# Reshaping an antibody against quinol monooxygenase

The target is a bacterial quinol monooxygenase: MAEGHLHTLVTLRAQPDRVEELRETLLGLFEATRAEPGSVSYHLWQNREDPTEFTFVEAWRDEDALAAHFETDHIQEALTRMPDLLAADMELRQYDFLA

The starting antibody Fv, numbered sequentially along each chain: VH: EVKLEESGGGLVQPGGSMKLSCAASGFTFNLLIVDWVRQSPEKGLEWVAEIYLYLPSGAIHYAESVKGRFTVSRDDSKSSVYLQMNSLRAEDTGIYYCSGWINFYWGQGTLVTVSA VL: QVVLTQSPGIMSASPGEKVTITCSASSSVSKMYWFQQKPGTSPKLWIYSTSKLLSGVPARFRGSGSGTSYSLTISRMEAEDAATYYCQQRSSYPRTFGGGTKLEIK

The two are predicted to dock like this:
């Protein structure tokens, strides 16, 4: 990943009885997100020891790309579902690329 | 449950200053796009300012009518966004809302009255 | 800036009647957002991205349009639909709202 890209981790925690529904919702974002001009990489991991926890590992070309991502129809629709699916607030962290 | 709560409104004289607060809870603060929107009987709903909390630069935009007089700031430790209003005019009177997730969530509003 | 002109400014409709509210933009926008506001309360997002209903919004509501011409339609008016409706564009800065349409029940 180039130093000029934005690197983010977004962690989501499902309600215990909504794990399958959250997983399907998050996986449903990939085709549209990877088609965005500003998406450099977009991956989803599920915690092996805690299956309720999912983490997106993302890279975006620049700030305009990340802003555009959050205004897309697919993200706006997904965000409307999150209050019913999540057990906790989402966590977002941004990182500098070192190696 | 997402909540946005404005505070800091009240009566102020023309030329005066006032600082509004918008406290967010029940949602990850640094994922928000926060708009300040005001409402008056004369002008209806009027967009005032916007901050992208999830962008590293904290990109901020202002309506032309408030540029140079109003300043948006943030305090991540308090999950709060602020609107510093200086050189207030009668036309700035209205109910001020903070709104998040591209206006998906709205606070209850805080009244600002600019009157001699 | 993009000026949004809503029509009509005020209207009344009987229960069961079809209602159409229009929002005309001074230049082309890619999407329109609609808000419902009842007296003494904050605006609520009602329709996002032109045609998508927020969860909890009755299916009798429909949003449509493109370019400079957008509308909100209620297929069958109900008493609870009486409110003021605002359109908003976010395609350019400044973000702008329409002047509102006050919808009353007869």
């Amino acid at each position: 990943m180039a130093e000029g890209h934005l690197h983010t981790l977004v962690t989501l925690r499902a309600q215990p009885d909504r794990v399958e529904e959250l997983r399907e919702t998050l996986l449903g974002l990939f085709e549209a997100t990877r088609a965005e001009p500003g998406s450099v990489s977009y991956h989803l991991w599920q915690n092996r020891e805690d299956p309720t926890e999912f983490t997106f590992v993302e890279a975006w070309r620049d700030e305009d790309a990340l802003a555009a991502h959050f205004e897309t129809d697919h993200i706006q629709e997904a965000l409307t579902r999150m209050p019913d699916l999540l057990a906790a607030d989402m966590e977002l962290r941004q990182y500098d690329f070192l190696a | 449950e997402v909540k946005l709560e404005e505070s800091g409104g009240g009566l102020v004289q023309p030329g005066g200053s006032m600082k509004l607060s918008c406290a967010a809870s029940g949602f990850t603060f640094n994922l928000l796009i926060v708009d300040w929107v005001r409402q008056s009987p004369e002008k209806g709903l009027e967009w005032v300012a916007e901050i992208y909390l999830y962008l590293p630069s904290g990109a901020i935009h202002y309506a032309e009518s408030v540029k140079g007089r109003f300043t948006v700031s943030r305090d991540d430790s308090k999950s709060s966004v602020y609107l510093q209003m200086n050189s207030l005019r009668a036309e700035d009177t209205g109910i001020y809302y903070c709104s998040g997730w591209i206006n998906f969530y709205w606070g209850q509003g805080t009244l600002v009255t600019v009157s001699a | 800036q993009v000026v949004l002109t809503q029509s009509p400014g005020i209207m009344s409709a009987s229960p069961g009647e079809k209602v159409t509210i229009t929002c005309s933009a001074s230049s082309s926008v890619s999407k329109m957002y609609w808000f419902q506001q009842k007296p003494g309360t904050s605006p609520k997002l009602w329709i996002y991205s032109t045609s998508k209903l927020l969860s909890g919004v009755p299916a009798r509501f429909r949003g449509s349009g493109s370019g400079t011409s957008y509308s909100l339609t209620i297929s069958r008016m109900e008493a609870e639909d009486a409110a003021t409706y605002y359109c908003q564009q976010r395609s350019s800065y400044p973000r702008t709202f329409g002047g509102g349409t006050k919808l009353e029940i007869k």

Every structure and outcome here is a computed prediction, with no measured affinity behind it.

## The light chain and heavy CDR3

We begin with two swaps, light Y33R and light L54F. Light Y33 hydrogen-bonds to target Q76, while light L54 has no lasting contact. Predicted affinity is about the same, so the starting design remains the current lead. Arginine keeps the bond, and phenylalanine takes over target T80 from light Y48, probably an even trade.

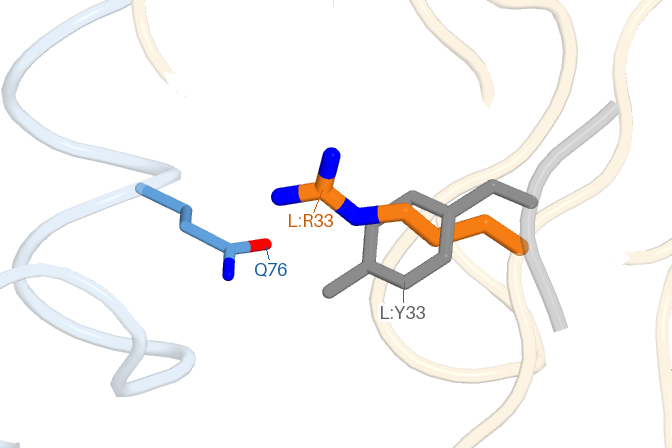
Light Y33R beside target Q76, with the old side chain gray, the new one orange and the target blue. Here and below, any dashes link polar atoms that lie close in one sampled model; the text counts only contacts that most of the models share.

Next come heavy I102L, heavy F104Y and light K31Q. The isoleucine rests on target E71 and the phenylalanine on T80, while the lysine bonds to the E71 backbone and pairs with D73. The modelled interface improves greatly, and we carry all three forward. Heavy L102 now lies against target Q76 and L79, heavy Y104 reaches P83, and light Q31 hydrogen-bonds to D73. Heavy W101 also gains a bond to the target's L79 backbone. A better-seated heavy CDR3 may be the reason, though no swap is isolated.

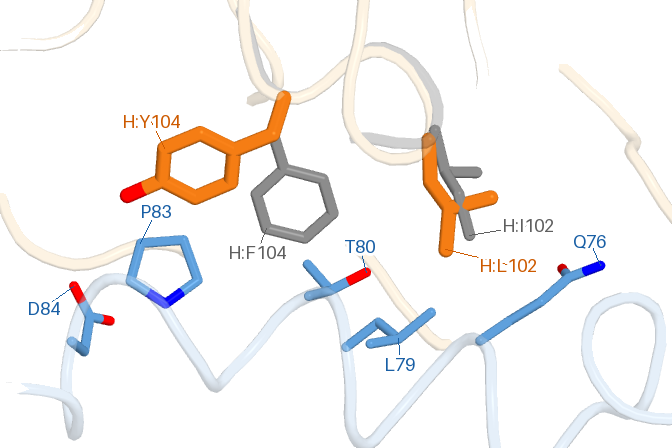
Heavy I102L and F104Y near target Q76, L79, T80 and P83, with the old binder laid onto the new pose.

Now take heavy G26K, light Q31N and light Y48M. The glycine grazes target D89, the glutamine bonds to D73, and the framework tyrosine covers T80 and R81. Predicted affinity is much lower, and we keep the lead. The pose shifts: light N31 hardly reaches target D73, light M48 moves to E77, and heavy W101 loses L79's backbone bond and its contact with M90. The original light side chains may help hold the whole antibody in register.

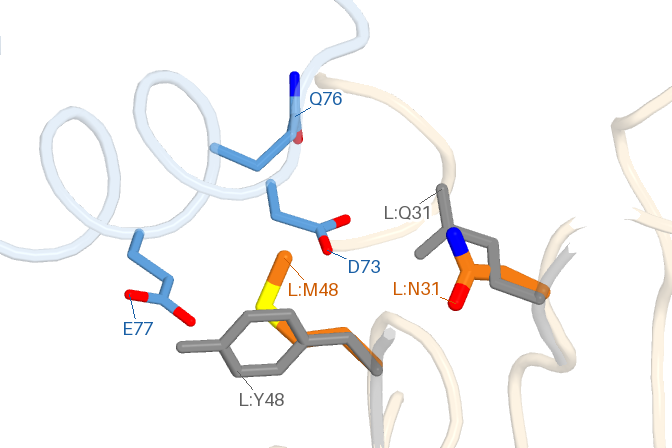
Light Y48M and Q31N near target D73, Q76 and E77, with the old binder overlaid on the new pose.

The next step pairs heavy F27Y with heavy L31S. The phenylalanine skims target D89, and the leucine lies along M90, E91 and L92. The modelled interface is essentially unchanged, so neither swap stays. Heavy Y27 settles against target D89, and heavy S31 bonds to the M90 backbone, plausibly offsetting the lost leucine packing.

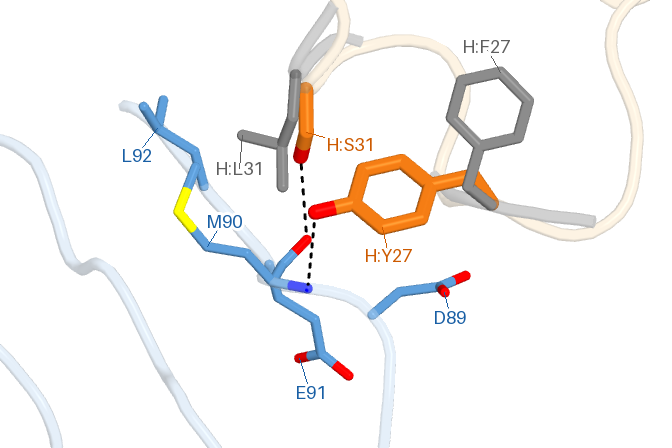
Heavy L31S and F27Y beside target D89, M90, E91 and L92.

What about heavy Y105L with light R90N? The tyrosine only brushes target P83, as the arginine does E71 and Q76. This variant is expected to be a much weaker binder and is dropped. Neither replacement makes a firm contact, and heavy W101 loses its bond to target L79 while heavy L102 slips off that residue. Side chains that scarcely meet the target may still brace the loop that does.

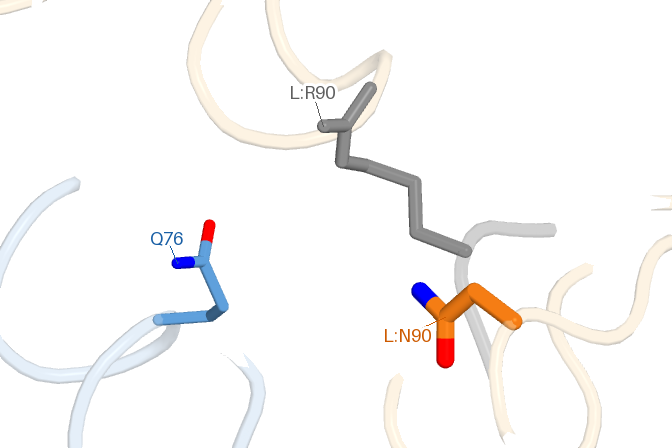
Light R90N near target Q76.

Then we have heavy Y104F and light S55Q. The tyrosine sits on target P83, and the serine is at the fringe of D84. The modelled interface deteriorates sharply, so the lead stands. Light Q55 makes only glancing contact, while heavy F104 falls back to target Q76 and T80. The heavy W101 bond and L102 contact with target L79 disappear again. This suggests that the tyrosine hydroxyl helps position the loop, although the light swap could contribute.

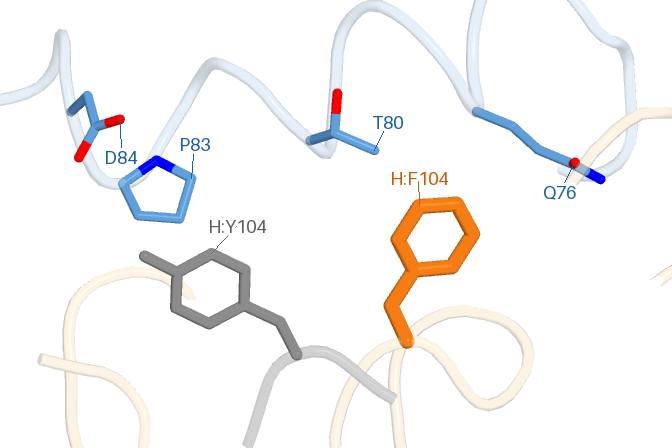
Heavy Y104F among target Q76, T80, P83 and D84.

Consider heavy L31F with heavy Y104P. The leucine contacts target M90 through L92, and the tyrosine P83. The result is a far poorer predicted binder, which we discard. No reliable pose emerges, so contacts cannot explain it. Proline removes the aromatic ring and constrains the backbone, while phenylalanine adds bulk, and either could disturb the fit.

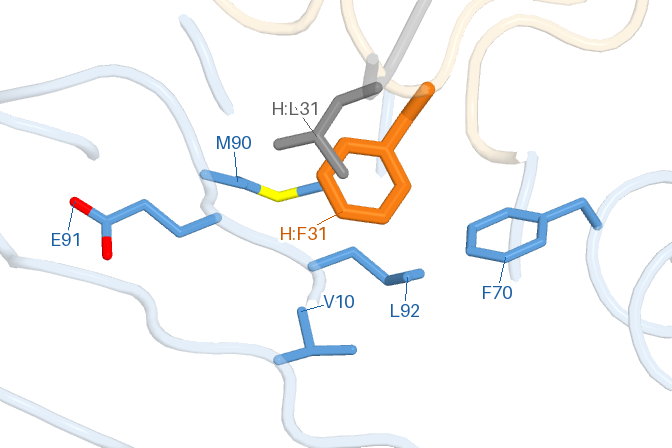
Heavy L31F with target V10, F70, M90, E91 and L92.

## Heavy CDR1 and the CDR2 loops

Our next swaps are heavy F29N and light K52Y. The phenylalanine has no stable target partner. The lysine forms a salt bridge with target E77 but also lies near the positive R81. Predicted affinity is higher, and this becomes the current lead. Light Y52 rests against target E77 and hydrogen-bonds to it, without the charge conflict. Heavy CDR1 also rearranges: its N29 backbone bonds to target D89, heavy F27 reaches A87 and A88, and heavy L32 meets F70, while heavy L31 leaves M90 and L92. Either the relieved repulsion or the resettled loop could explain the gain.

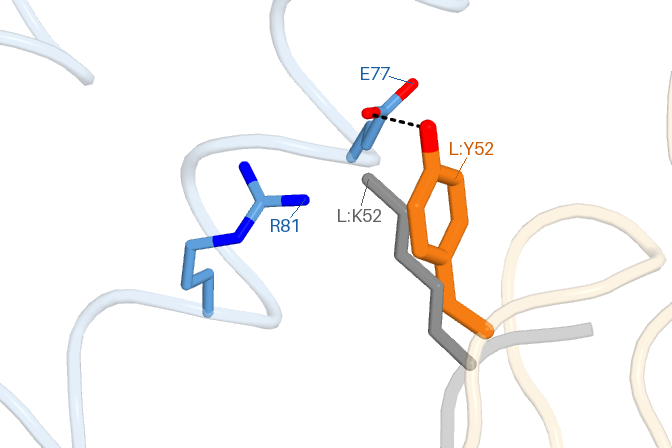
Light K52Y beside target E77 and R81.

From there we try heavy Y54W and light Y52Q. The heavy tyrosine contacts target M90 and L92, with bonds to the M90 backbone and to Q94, and the light tyrosine holds E77. Predicted affinity hardly moves, and the lead is retained. Heavy W54 keeps target L92 and its own backbone bond to Q94, while light Q52 only grazes E77. The light ring therefore looks dispensable, unless tryptophan compensates for its loss.

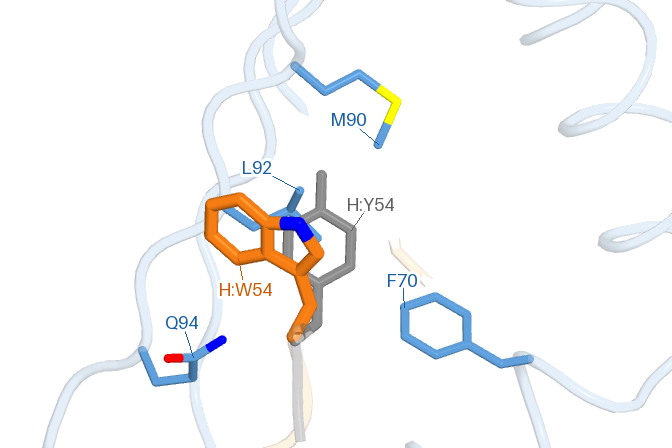
Heavy Y54W among target F70, M90, L92 and Q94.

Now come heavy Y52K and light Y93H. Both tyrosines hydrogen-bond to target E71, and the heavy one also leans on F70. This design is expected to be a stronger binder, and both swaps join the lead. Heavy K52 forms a salt bridge with target E71, light H93 keeps only a faint contact, and heavy Y54 moves from target M90 and L92 to L66 and A67. Pairing opposite charges is a likely benefit, especially with the acidic heavy E50 also near target E71, but the swaps are not tested separately.

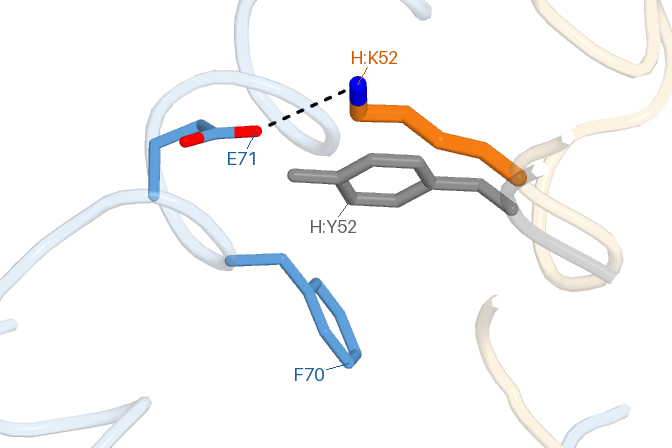
Heavy Y52K beside target F70 and E71.

The following step combines heavy L32E, heavy Y104M and light Y52A. The leucine nestles against target F70 and L79, the heavy tyrosine against P83, and the light tyrosine bonds to E77. Predicted affinity is far lower, so none is kept. Heavy E32 leaves the hydrophobic patch, light A52 loses target E77, and heavy M104 spans T80 and P83. Putting a charge beside nonpolar residues is probably costly, though losing either ring may matter too.

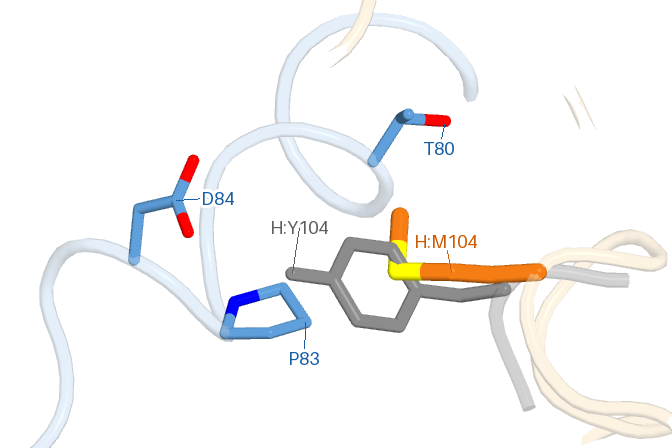
Heavy Y104M near target T80, P83 and D84.

## Around target D73, E77 and D89

Take heavy N29T and light Q31I. The asparagine bonds through its backbone to target D89, and the glutamine now simply rests against D73. We get a comparable predicted binder and stay with the lead. Both contacts survive, presumably because neither requires a side-chain amide.

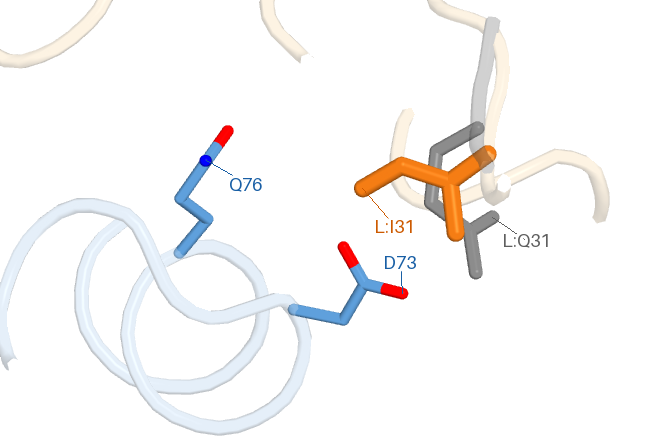
Light Q31I beside target D73 and Q76.

Next are heavy F27L and heavy L102R. The phenylalanine covers target A87 and A88, and the leucine touches Q76 and L79. The modelled interface deteriorates markedly, and the pair is set aside. Heavy L27 shifts to target D89, while heavy R102 hydrogen-bonds to Q76 but gives up L79. The new polar bond seems a poor exchange for nonpolar packing at both sites.

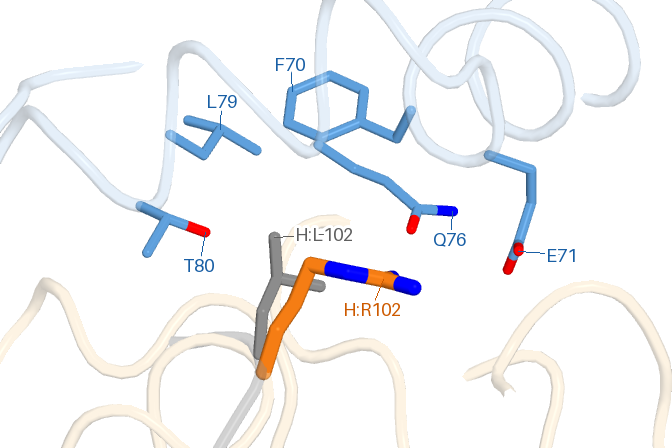
Heavy L102R among target F70, E71, Q76, L79 and T80.

In light CDR2, we try S49D and S55L. Light S49 lies against target E77, and light S55 just reaches D84. The variant is expected to be a far weaker binder, leaving the lead in place. Light L55 makes fuller contact with target D84, but light D49 puts a negative charge beside E77, and light Q31 loses D73. Repulsion is the likeliest explanation, although leucine is also an awkward partner for a carboxylate.

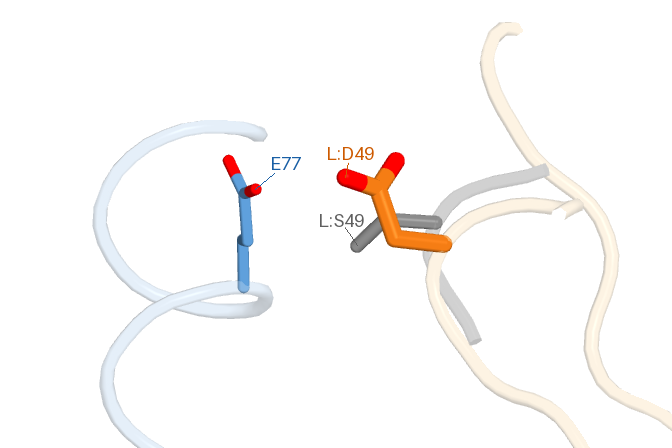
Light S49D beside target E77.

Here we combine heavy T28R, heavy Y54F and light H93R. The threonine's backbone bonds to target D89, the tyrosine lies across L66, A67 and F70, and the histidine brushes E71. Predicted affinity stays about level, and the lead is unchanged. Heavy R28 bonds to the backbone of target P83 and L86, heavy F54 retains L66, F70 and the backbone bond to Q94, and light R93 forms a salt bridge with E71. Losses may cancel these gains, since heavy F27 releases target A88 and light Y33 loses its bond to Q76.

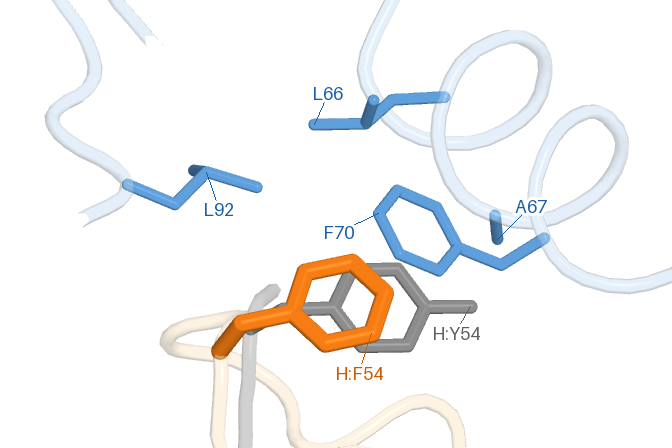
Heavy Y54F among target L66, A67, F70 and L92.

Another step brings heavy N29K and light Q31Y. The asparagine has its backbone bond to target D89, and the glutamine its contact with D73. This is a much poorer predicted binder and is not kept. Yet both contacts persist, and light Y31 even adds a hydrogen bond to target E77. The contacts do not explain this loss.

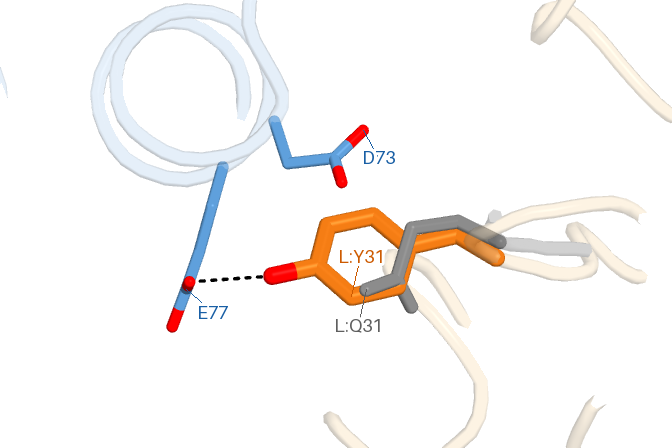
Light Q31Y beside target D73 and E77.

At the same positions, try heavy N29F and light Q31K, again replacing the partners of target D89 and D73. Predicted affinity is much lower, and the lead holds. Light K31 gains a salt bridge to target D73 and a bond to Q76, but heavy F29 loses D89, heavy F27 leaves A87 and A88, and heavy N30 loses its bond to the M90 backbone. Heavy CDR1 appears to slide back toward its earlier arrangement, which may outweigh the new charge pair.

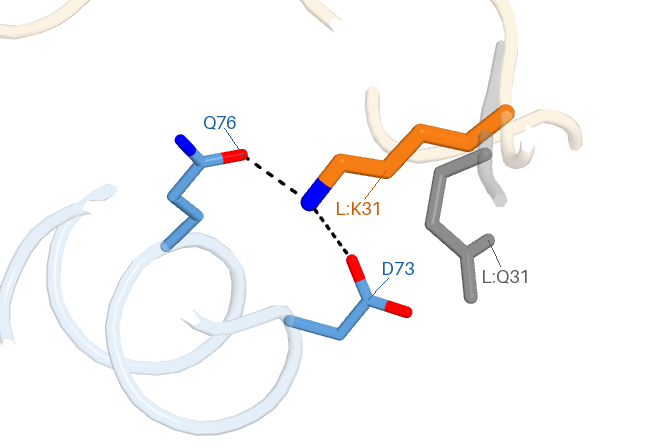
Light Q31K beside target D73 and Q76.

## The whole interface

The best design carries heavy F29N, Y52K, I102L and F104Y with light K31Q, K52Y and Y93H. Its interface is confidently modelled, and it is expected to be a far stronger binder than the start.

Its sequence is: VH: EVKLEESGGGLVQPGGSMKLSCAASGFTNNLLIVDWVRQSPEKGLEWVAEIKLYLPSGAIHYAESVKGRFTVSRDDSKSSVYLQMNSLRAEDTGIYYCSGWLNYYWGQGTLVTVSA VL: QVVLTQSPGIMSASPGEKVTITCSASSSVSQMYWFQQKPGTSPKLWIYSTSYLLSGVPARFRGSGSGTSYSLTISRMEAEDAATYYCQQRSSHPRTFGGGTKLEIK

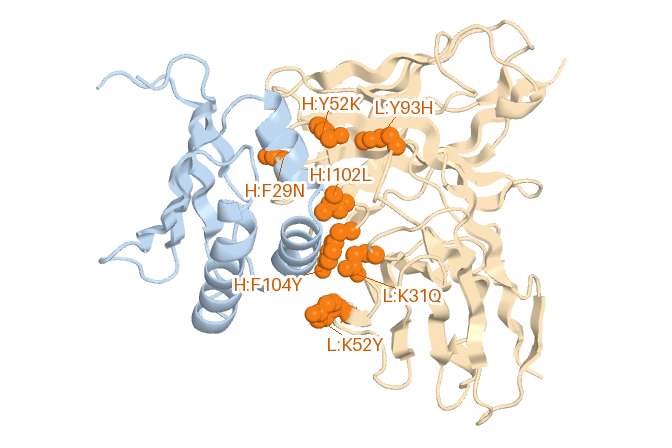
The final complex, with the target pale blue, the binder pale orange and the side chains that differ from the start as orange spheres.

So what does this target want? The predictions favor nonpolar and aromatic side chains over target F70, L79 and P83, supplied by heavy L32, W101, L102 and Y104. The bond from heavy W101 to the target's L79 backbone vanishes in several large setbacks. At heavy 54, each aromatic tried is tolerated. Along target A87 to D89, the favored loop has an aromatic at heavy 27 and a small polar residue, asparagine or threonine, at heavy 29.

The target's acidic residues call for different partners. Target E71 suits the positive heavy K52 and light R95, though a further arginine brings no evident gain. Target D73 is served by neutral glutamine or isoleucine at light 31, and target E77, with R81 nearby, by an uncharged residue at light 52.

Because swaps come in groups, the warnings remain inferences. The predictions disfavor acid at light 49, charge at heavy 32 or 102, bulky residues at heavy 29, and replacing heavy Y104. They also favor keeping light Y48, light R90 and heavy Y105, which may support the pose beyond what their direct contacts suggest.